Researcher: The target is a plasmid stabilization system family protein from the Rhizobium/Agrobacterium group.

Target sequence: MTRPLIIHPDAAGELNDLYDYIAERSGSDRAWSYVSAVKSFLADLCAYPERGSLRSGAVDGLRIIGFRRRLSIAFVAREGDVLVLGFFYAGRNIDAALLDQRANPTEGP

Starting nanobody sequence: QVQLQESGGGLVQPGGSLRLSCAASGSVSSILSMGWYRQPPGKQREWVATILFQVIPRYADSVKGRFAISRDNAKNTVYLQMNDLKPEDTAVYYCNAEYLSGDSWGQGTQVTVSS

Predicted structure:
């Protein structure tokens, strides 16, 4: 049974920011090629979701995997799906509190 | 399973504008991209526009600069703003939602551009 891929809305926003960053510097065709390659990589990830580095901490089951050395992809492999929690480009710090919020949305206080 | 419902089609004069809507319901969190295709009379369905990861737009050359695709994340709805419409834009417009393992299609909405 193939797990569906789910991308958190804020993670999708980070991909859009990455698209804009690449388009500004290298043109829209190169930006599109890059994000299309990320999509293909995420499809492969759903076939083998126990890849990457498992991280202990606030987010249970959090994994980090690199794409072309400049992009870190944060995700969890859940029973029913693979949830992408964030994209961190060009050495941006991986924000564990942010990822916990995205993985475990609550009513809040 | 995603269900798609288009609206906003109709009859419009050349140079006019229409805004198509596509509301998605069901397993909407699994959608990777949404887009619009059209089937002109007597012709095959052709791609019009896509919004990848719900945020990154791309257009067919024939509509670039005249059409704009956008998304309302809160409503799970994608829009196609069609400006400067021409008789060649006459077609049934179909919404498409893509997942890893396939896609879903709407029923279509008729757009007719004529004097």
């Amino acid at each position: 049974m193939t797990r569906p891929l789910i991308i958190h809305p804020d993670a999708a926003g980070e991909l859009n920011d990455l698209y804009d960053y690449i388009a500004e510097r290298s043109g829209s065709d190169r930006a599109w090629s890059y994000v299309s390659a990320v999509k293909s990589f995420l499809a492969d990830l759903c076939a083998y979701p126990e890849r990457g580095s498992l991280r202990s901490g606030a987010v249970d089951g959090l994994r980090i995997i690199g794409f072309r050395r400049r992009l870190s992809i944060a995700f969890v492999a859940r029973e029913g799906d693979v949830l992408v929690l964030g994209f961190f480009y060009a050495g941006r710090n991986i924000d564990a509190a942010l990822l916990d919020q995205r993985a475990n949305p609550t009513e809040g206080p | 399973q995603v269900q798609l419902q288009e609206s906003g089609g109709g009859l419009v004069q050349p140079g006019g504008s229409l805004r198509l809507s596509c509301a998605a319901s069901g397993s909407v969190s699994s959608i990777l991209s949404m887009g619009w295709y059209r089937q002109p009379p007597g012709k095959q369905r052709e791609w019009v526009a896509t919004i990848l990861f719900q945020v990154i737009p791309r257009y067919a050359d024939s509509v670039k600069g005249r059409f704009a695709i956008s998304r309302d994340n809160a409503k799970n709805t994608v829009y196609l703003q069609m400006n400067d419409l021409k008789p060649e834009d006459t077609a049934v417009y179909y919404c498409n939602a893509e997942y890893l393992s396939g896609d879903s299609w709407g029923q279509g909405t008729q757009v007719t551009v004529s004097s």

Modeller: All structures and binding effects here are computed predictions, not measurements.

Researcher: Numbering each chain sequentially, imagine the starting nanobody with Val55→Ile/Arg58→Lys in CDR2. How would its affinity compare?

Modeller: Its predicted affinity is far lower. Originally, Val55 rests against the target's Ala12 and Asn16, while Arg58 forms a salt bridge with target Asp29 and lies against Trp32. The mutant cannot be placed reliably, so contacts don't explain why such conservative changes cost so much. The starting design stays.

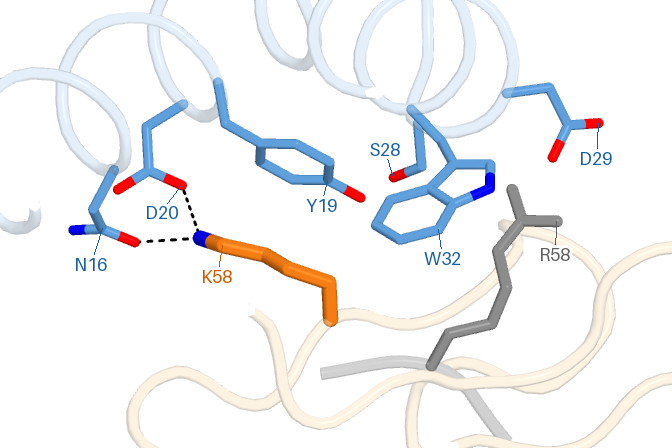
Arg58→Lys near target Asn16, Tyr19, Ser28, Asp29 and Trp32, with the old side chain gray, the new one orange and target residues blue. These views use one predicted model apiece and draw its polar contacts as dashes; the text follows the consensus of the predictions, so the two can differ.

Researcher: With Pro57→Lys in CDR2, is binding tightened or loosened?

Modeller: Tightened, the prediction suggests. Proline only grazes the target's Trp32, and lysine only grazes its Tyr19, but binder Thr50 now settles against Trp32. Removing proline's backbone constraint may let the loop fit better. This becomes the best design so far.

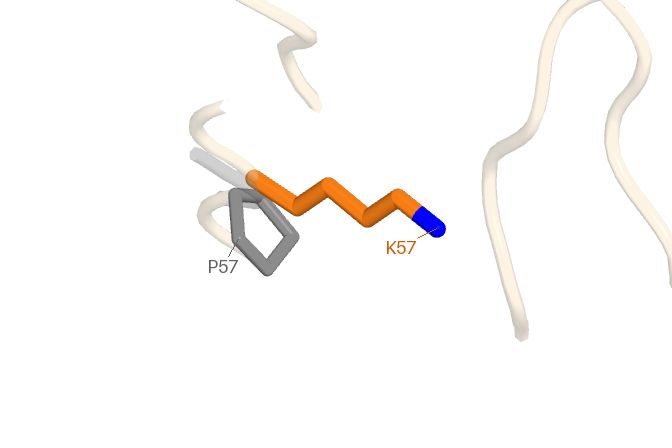
Pro57→Lys, with no target residue close enough to be drawn.

Researcher: On that background, does Leu100→Phe in CDR3 enhance affinity, reduce it or leave it alone?

Modeller: It is predicted to reduce affinity. Leucine touches the target's Ala43 and Cys46, whereas phenylalanine keeps only Ala43. The rigid ring may fit this patch less well despite its greater size, and leucine stays.

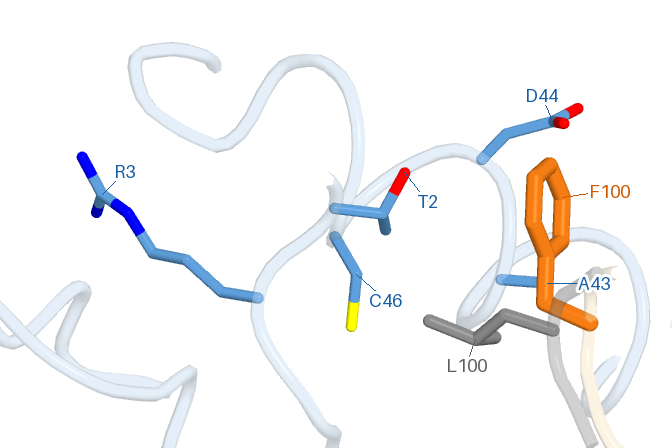
Leu100→Phe beside target Arg3, Ala43 and Cys46.

Researcher: Which way does binding move with Ile56→Arg in CDR2?

Modeller: Sharply downward in the prediction. Ile56 nestles among the target's Leu15, Asn16, Tyr19, Trp32 and Val35, and the arginine design has no dependable binding arrangement. This largely hydrophobic surface between helices probably cannot compensate for burying a charge.

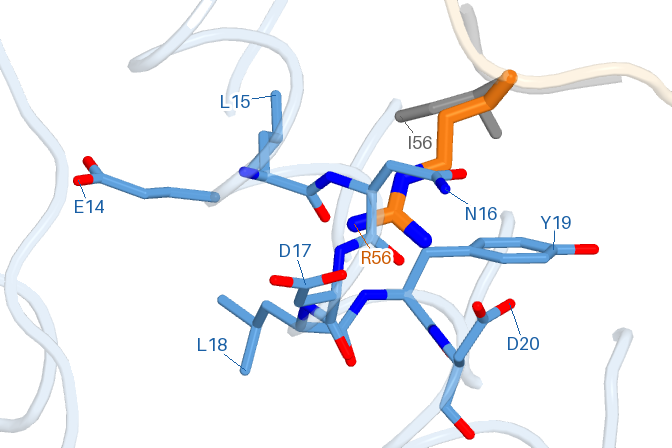
Ile56→Arg laid onto the earlier design's pose, near target Leu15, Asn16 and Tyr19.

Researcher: Suppose the only change to the best design so far is Phe53→Pro, also in CDR2. How would affinity compare?

Modeller: It is expected to be far lower. The phenyl ring sits against the target's Ile7, Leu15 and Lys39; with proline, no convincing complex emerges. Proline removes much of that nonpolar surface and restricts the backbone, and either could be responsible.

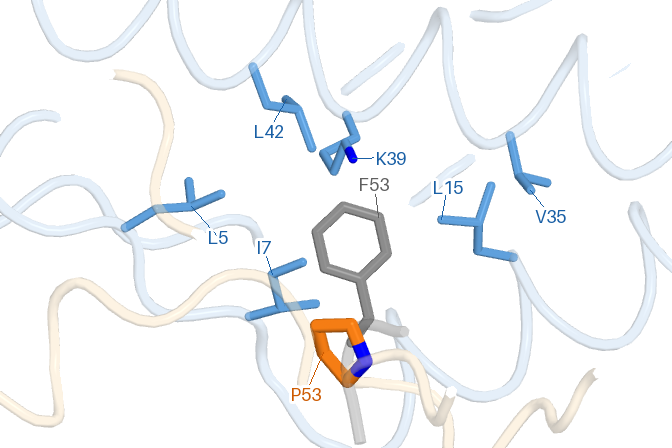
Phe53→Pro laid onto the earlier design's pose, near target Ile7, Leu15 and Lys39.

Researcher: Does Thr50→Ile/Glu98→Tyr tighten or loosen binding?

Modeller: It greatly loosens predicted binding. Thr50 in CDR2 contacts the target's Trp32, and Glu98 in CDR3 makes a salt bridge with its Lys39. The mutant's placement is uncertain. Neutral tyrosine cannot preserve that charge pairing, which is a plausible cause, but the two mutations cannot be separated. Neither is kept.

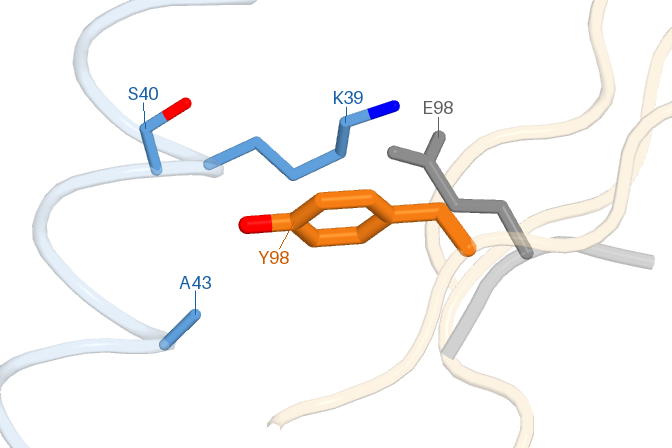
Glu98→Tyr beside target Lys39, Ser40 and Ala43.

Researcher: How would you categorise the effect of Ile56→Val?

Modeller: Strongly affinity-reducing, as modelled. Valine still meets the target's Asn16, Tyr19 and Trp32, but no longer reaches Leu15 or Val35. It is only one carbon smaller, so hydrophobic character alone seems insufficient here: the side chain apparently needs isoleucine's reach too.

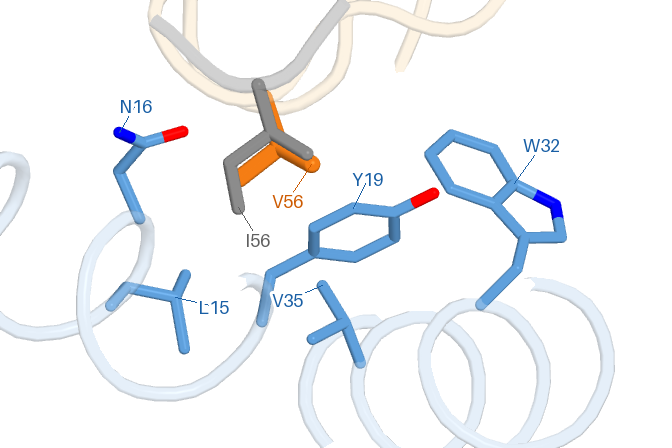
Ile56→Val among target Leu15, Asn16, Tyr19, Trp32 and Val35.

Researcher: For Leu52→Glu/Lys57→Arg, both in CDR2, what is the direction of any change?

Modeller: Downward: computed binding deteriorates. Leu52 lies against the target's Trp32, Val35 and Lys39. Glutamate keeps Trp32 and forms a salt bridge with Lys39, but gives up Val35. Arg57 has no steady partner, whereas lysine brushed target Tyr19.

Elsewhere, binder Phe53 gains target Val35, but binder Thr50 and Ile56 both lose target Trp32, and Ile56 also loses target Leu15. The new charge pair may not repay the disturbed packing, though neither mutation can be blamed alone.

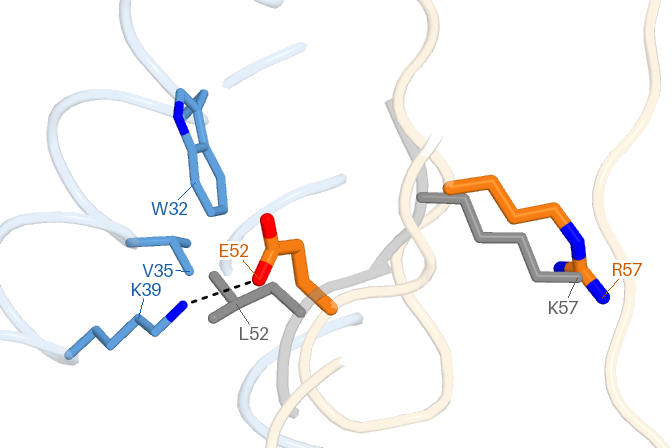
Leu52→Glu/Lys57→Arg with target Trp32, Val35 and Lys39.

Researcher: Picture the best design so far with just Thr50→Ser. Where would its affinity stand?

Modeller: Lower, according to the prediction. Both side chains touch the target's Trp32, although serine lacks threonine's methyl group and may cover the ring less fully. Farther away, binder Leu100 loses target Cys46. The contacts leave the cause unclear, and threonine stays.

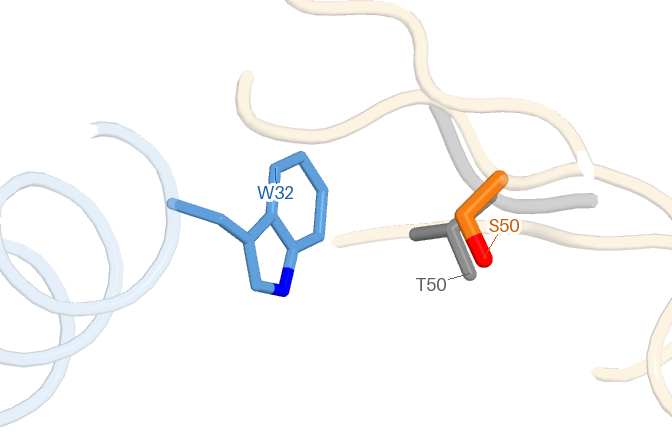
Thr50→Ser beside target Trp32.

Researcher: With Phe53→Tyr, is binding tighter or looser?

Modeller: Much looser, as computed. Tyrosine retains the target's Ile7 and Leu15 and hydrogen-bonds to the backbone of its Val35 and Lys39. However, neither the ring nor binder Leu52 still packs against Lys39. Burying a hydroxyl means stripping away its water and making room for it, which may cost more than the new bonds return.

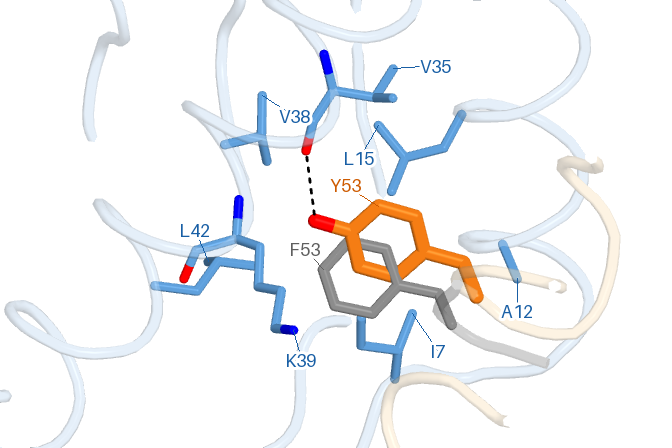
Phe53→Tyr among target Ile7, Leu15, Val35 and Lys39.

Researcher: Is Leu52→Tyr affinity-enhancing, affinity-reducing or neutral?

Modeller: The prediction makes it strongly affinity-reducing. Leucine fits against the target's Trp32, Val35 and Lys39, while the tyrosine design finds no reliable position. A long aromatic side chain may be too bulky for that space.

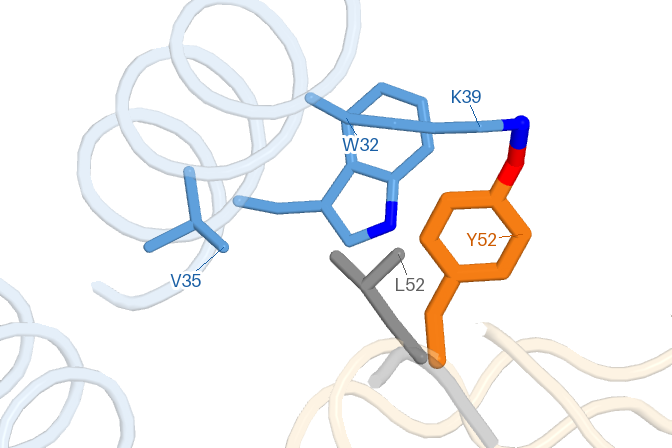
Leu52→Tyr near target Trp32, Val35 and Lys39.

Researcher: Does Ser29→Asn in CDR1 shift binding in either direction?

Modeller: Predicted binding stays about the same. Serine and asparagine both merely skim the target's Leu5 and Ile6, so this edge of the interface seems indifferent to the swap. The best design so far still carries only Pro57→Lys.

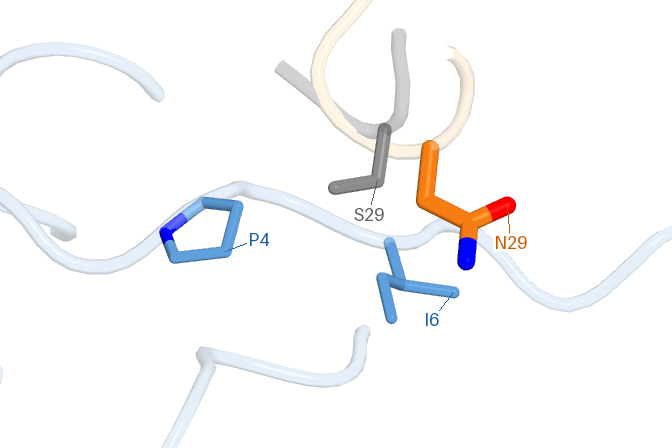
Ser29→Asn near target Pro4 and Ile6.

Researcher: Imagine Val55→Ile/Arg58→Lys again, now with Lys57 present. How would affinity compare?

Modeller: Predicted affinity is higher, and both mutations are carried forward. Ile55 meets the target's Ala12 and Asn16 as valine did. Lys58, like arginine, pairs with target Asp29 and leans on Trp32, so the contacts don't explain the gain. The same pair fared far worse with proline at binder position 57, suggesting that the loop accommodates it once that constraint is gone.

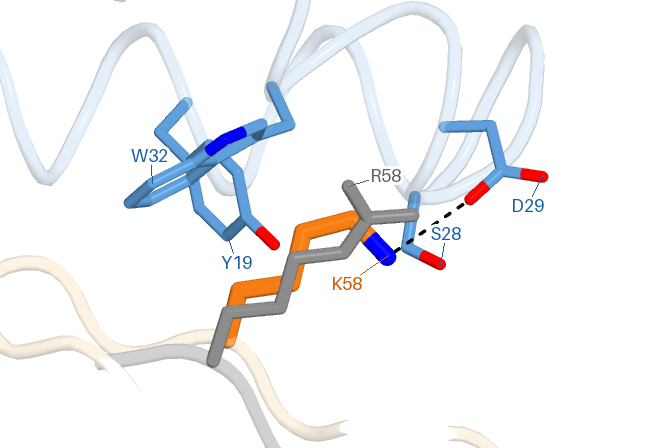
Arg58→Lys beside target Tyr19, Ser28, Asp29 and Trp32.

Researcher: Does adding Leu100→Gln tighten or loosen binding?

Modeller: It tightens modelled binding, giving a new best design so far. Leucine at this stage touches the target's Pro4, Leu5, Ala43 and Cys46. Glutamine keeps Pro4 and hydrogen-bonds to the backbone of target Arg3 and Leu5. Its amide probably suits the available backbone groups near the target's N-terminus, which a hydrocarbon side chain cannot satisfy.

In CDR2, Lys57 also gains a backbone hydrogen bond to target Tyr19, and Lys58 comes against target Ser28, so the benefit may not be purely local.

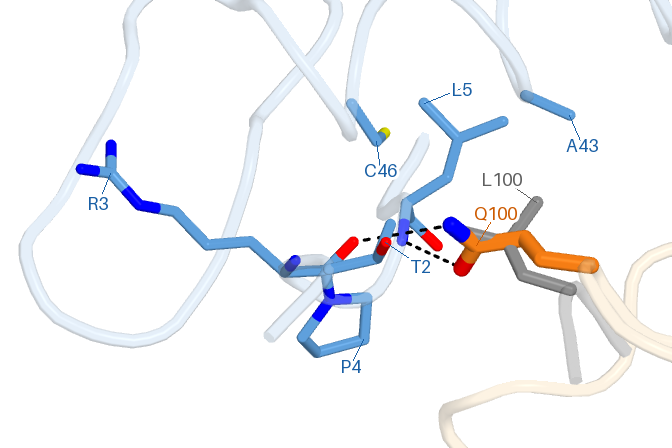
Leu100→Gln among target Arg3, Pro4, Leu5, Ala43 and Cys46.

Researcher: How would you classify Leu52→Ile?

Modeller: As strongly reducing predicted affinity. Isoleucine holds on to the target's Trp32 and Lys39 but misses Val35. Binder Lys57 loses its backbone bond to target Tyr19, and Lys58 its packing against target Ser28 and Asp29. Binder Ser29 gains target Pro4, and Gln100 bonds to the backbone of target Ala43, apparently without compensating. Branching closer to the backbone may shift how the whole loop sits. Leucine stays.

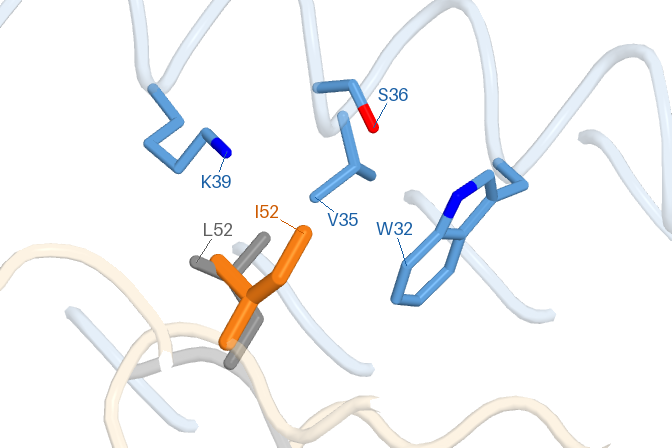
Leu52→Ile beside target Trp32, Val35, Ser36 and Lys39.

Researcher: In which direction does Phe53→Arg take binding?

Modeller: Far downward, by the prediction. Phenylalanine lies against the target's Ile7, Leu15 and Lys39, whereas the arginine design yields no trustworthy arrangement. A positive charge probably sits poorly among hydrophobic residues and next to a lysine.

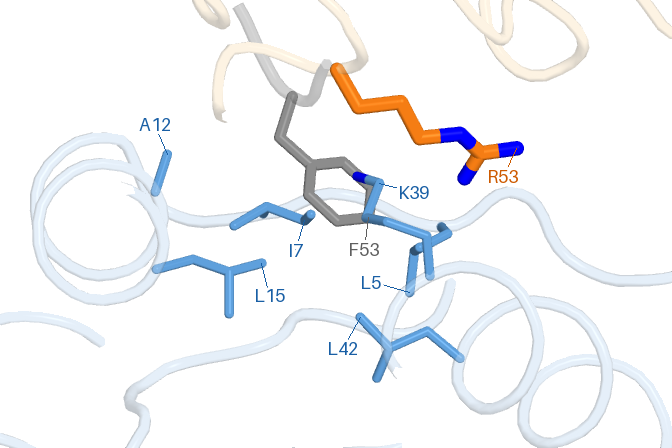
Phe53→Arg near target Ile7, Leu15, Lys39 and Leu42.

Researcher: Suppose Lys58→Arg restores the original residue in the best design so far. How would affinity compare?

Modeller: It is predicted to be lower. Arginine preserves the salt bridge to the target's Asp29 and the contact with Trp32, but lacks lysine's close packing against Ser28 and Asp29. The slimmer lysine may fit more snugly. This isolates a preference for Lys58 in this background, while the separate contribution of Ile55 remains unknown.

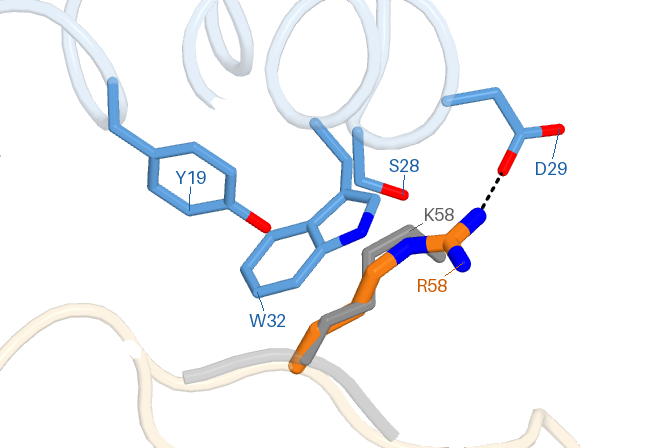
Lys58→Arg beside target Tyr19, Ser28, Asp29 and Trp32.

Researcher: Which design is best overall?

Modeller: The one carrying Val55→Ile/Pro57→Lys/Arg58→Lys/Leu100→Gln. Its predicted binding is far better than the starting design's, and its interface is modelled with confidence.

Final sequence: QVQLQESGGGLVQPGGSLRLSCAASGSVSSILSMGWYRQPPGKQREWVATILFQIIKKYADSVKGRFAISRDNAKNTVYLQMNDLKPEDTAVYYCNAEYQSGDSWGQGTQVTVSS

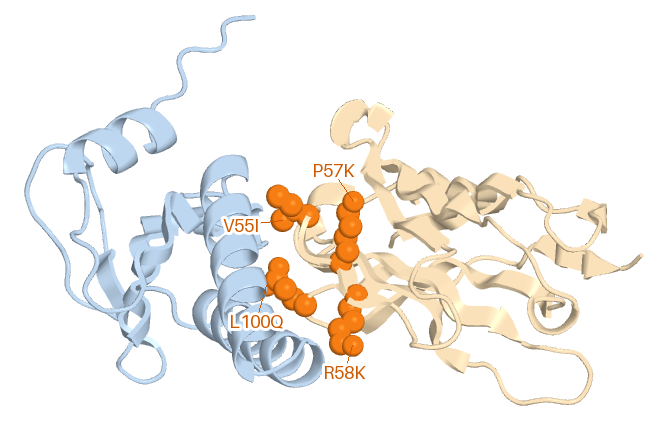
The whole final complex, with the target pale blue, the binder pale orange and side chains that differ from the start as orange spheres.

Researcher: What does this target want from a binder?

Modeller: The predictions favor a closely fitted hydrophobic core in CDR2. That means Leu52 against the target's Trp32, Val35 and Lys39, Phe53 against its Ile7, Leu15 and Lys39, and Ile56 reaching its Leu15 and Val35. Alongside, Thr50 meets target Trp32, and Ile55 meets target Ala12 and Asn16.

Around that core, they favor polar partners: Lys58 for target Asp29, Gln100 for the backbone of target Arg3 and Leu5, and probably Glu98 for target Lys39, although that glutamate is never changed alone. Lysine is preferred to proline at binder position 57, perhaps for the freedom it gives the loop.

They argue against serine at binder position 50, phenylalanine at 100, and above all charge or altered shape at 52, 53 and 56. In that core, even a shifted branch, an added hydroxyl or a missing carbon sharply weakens predicted binding.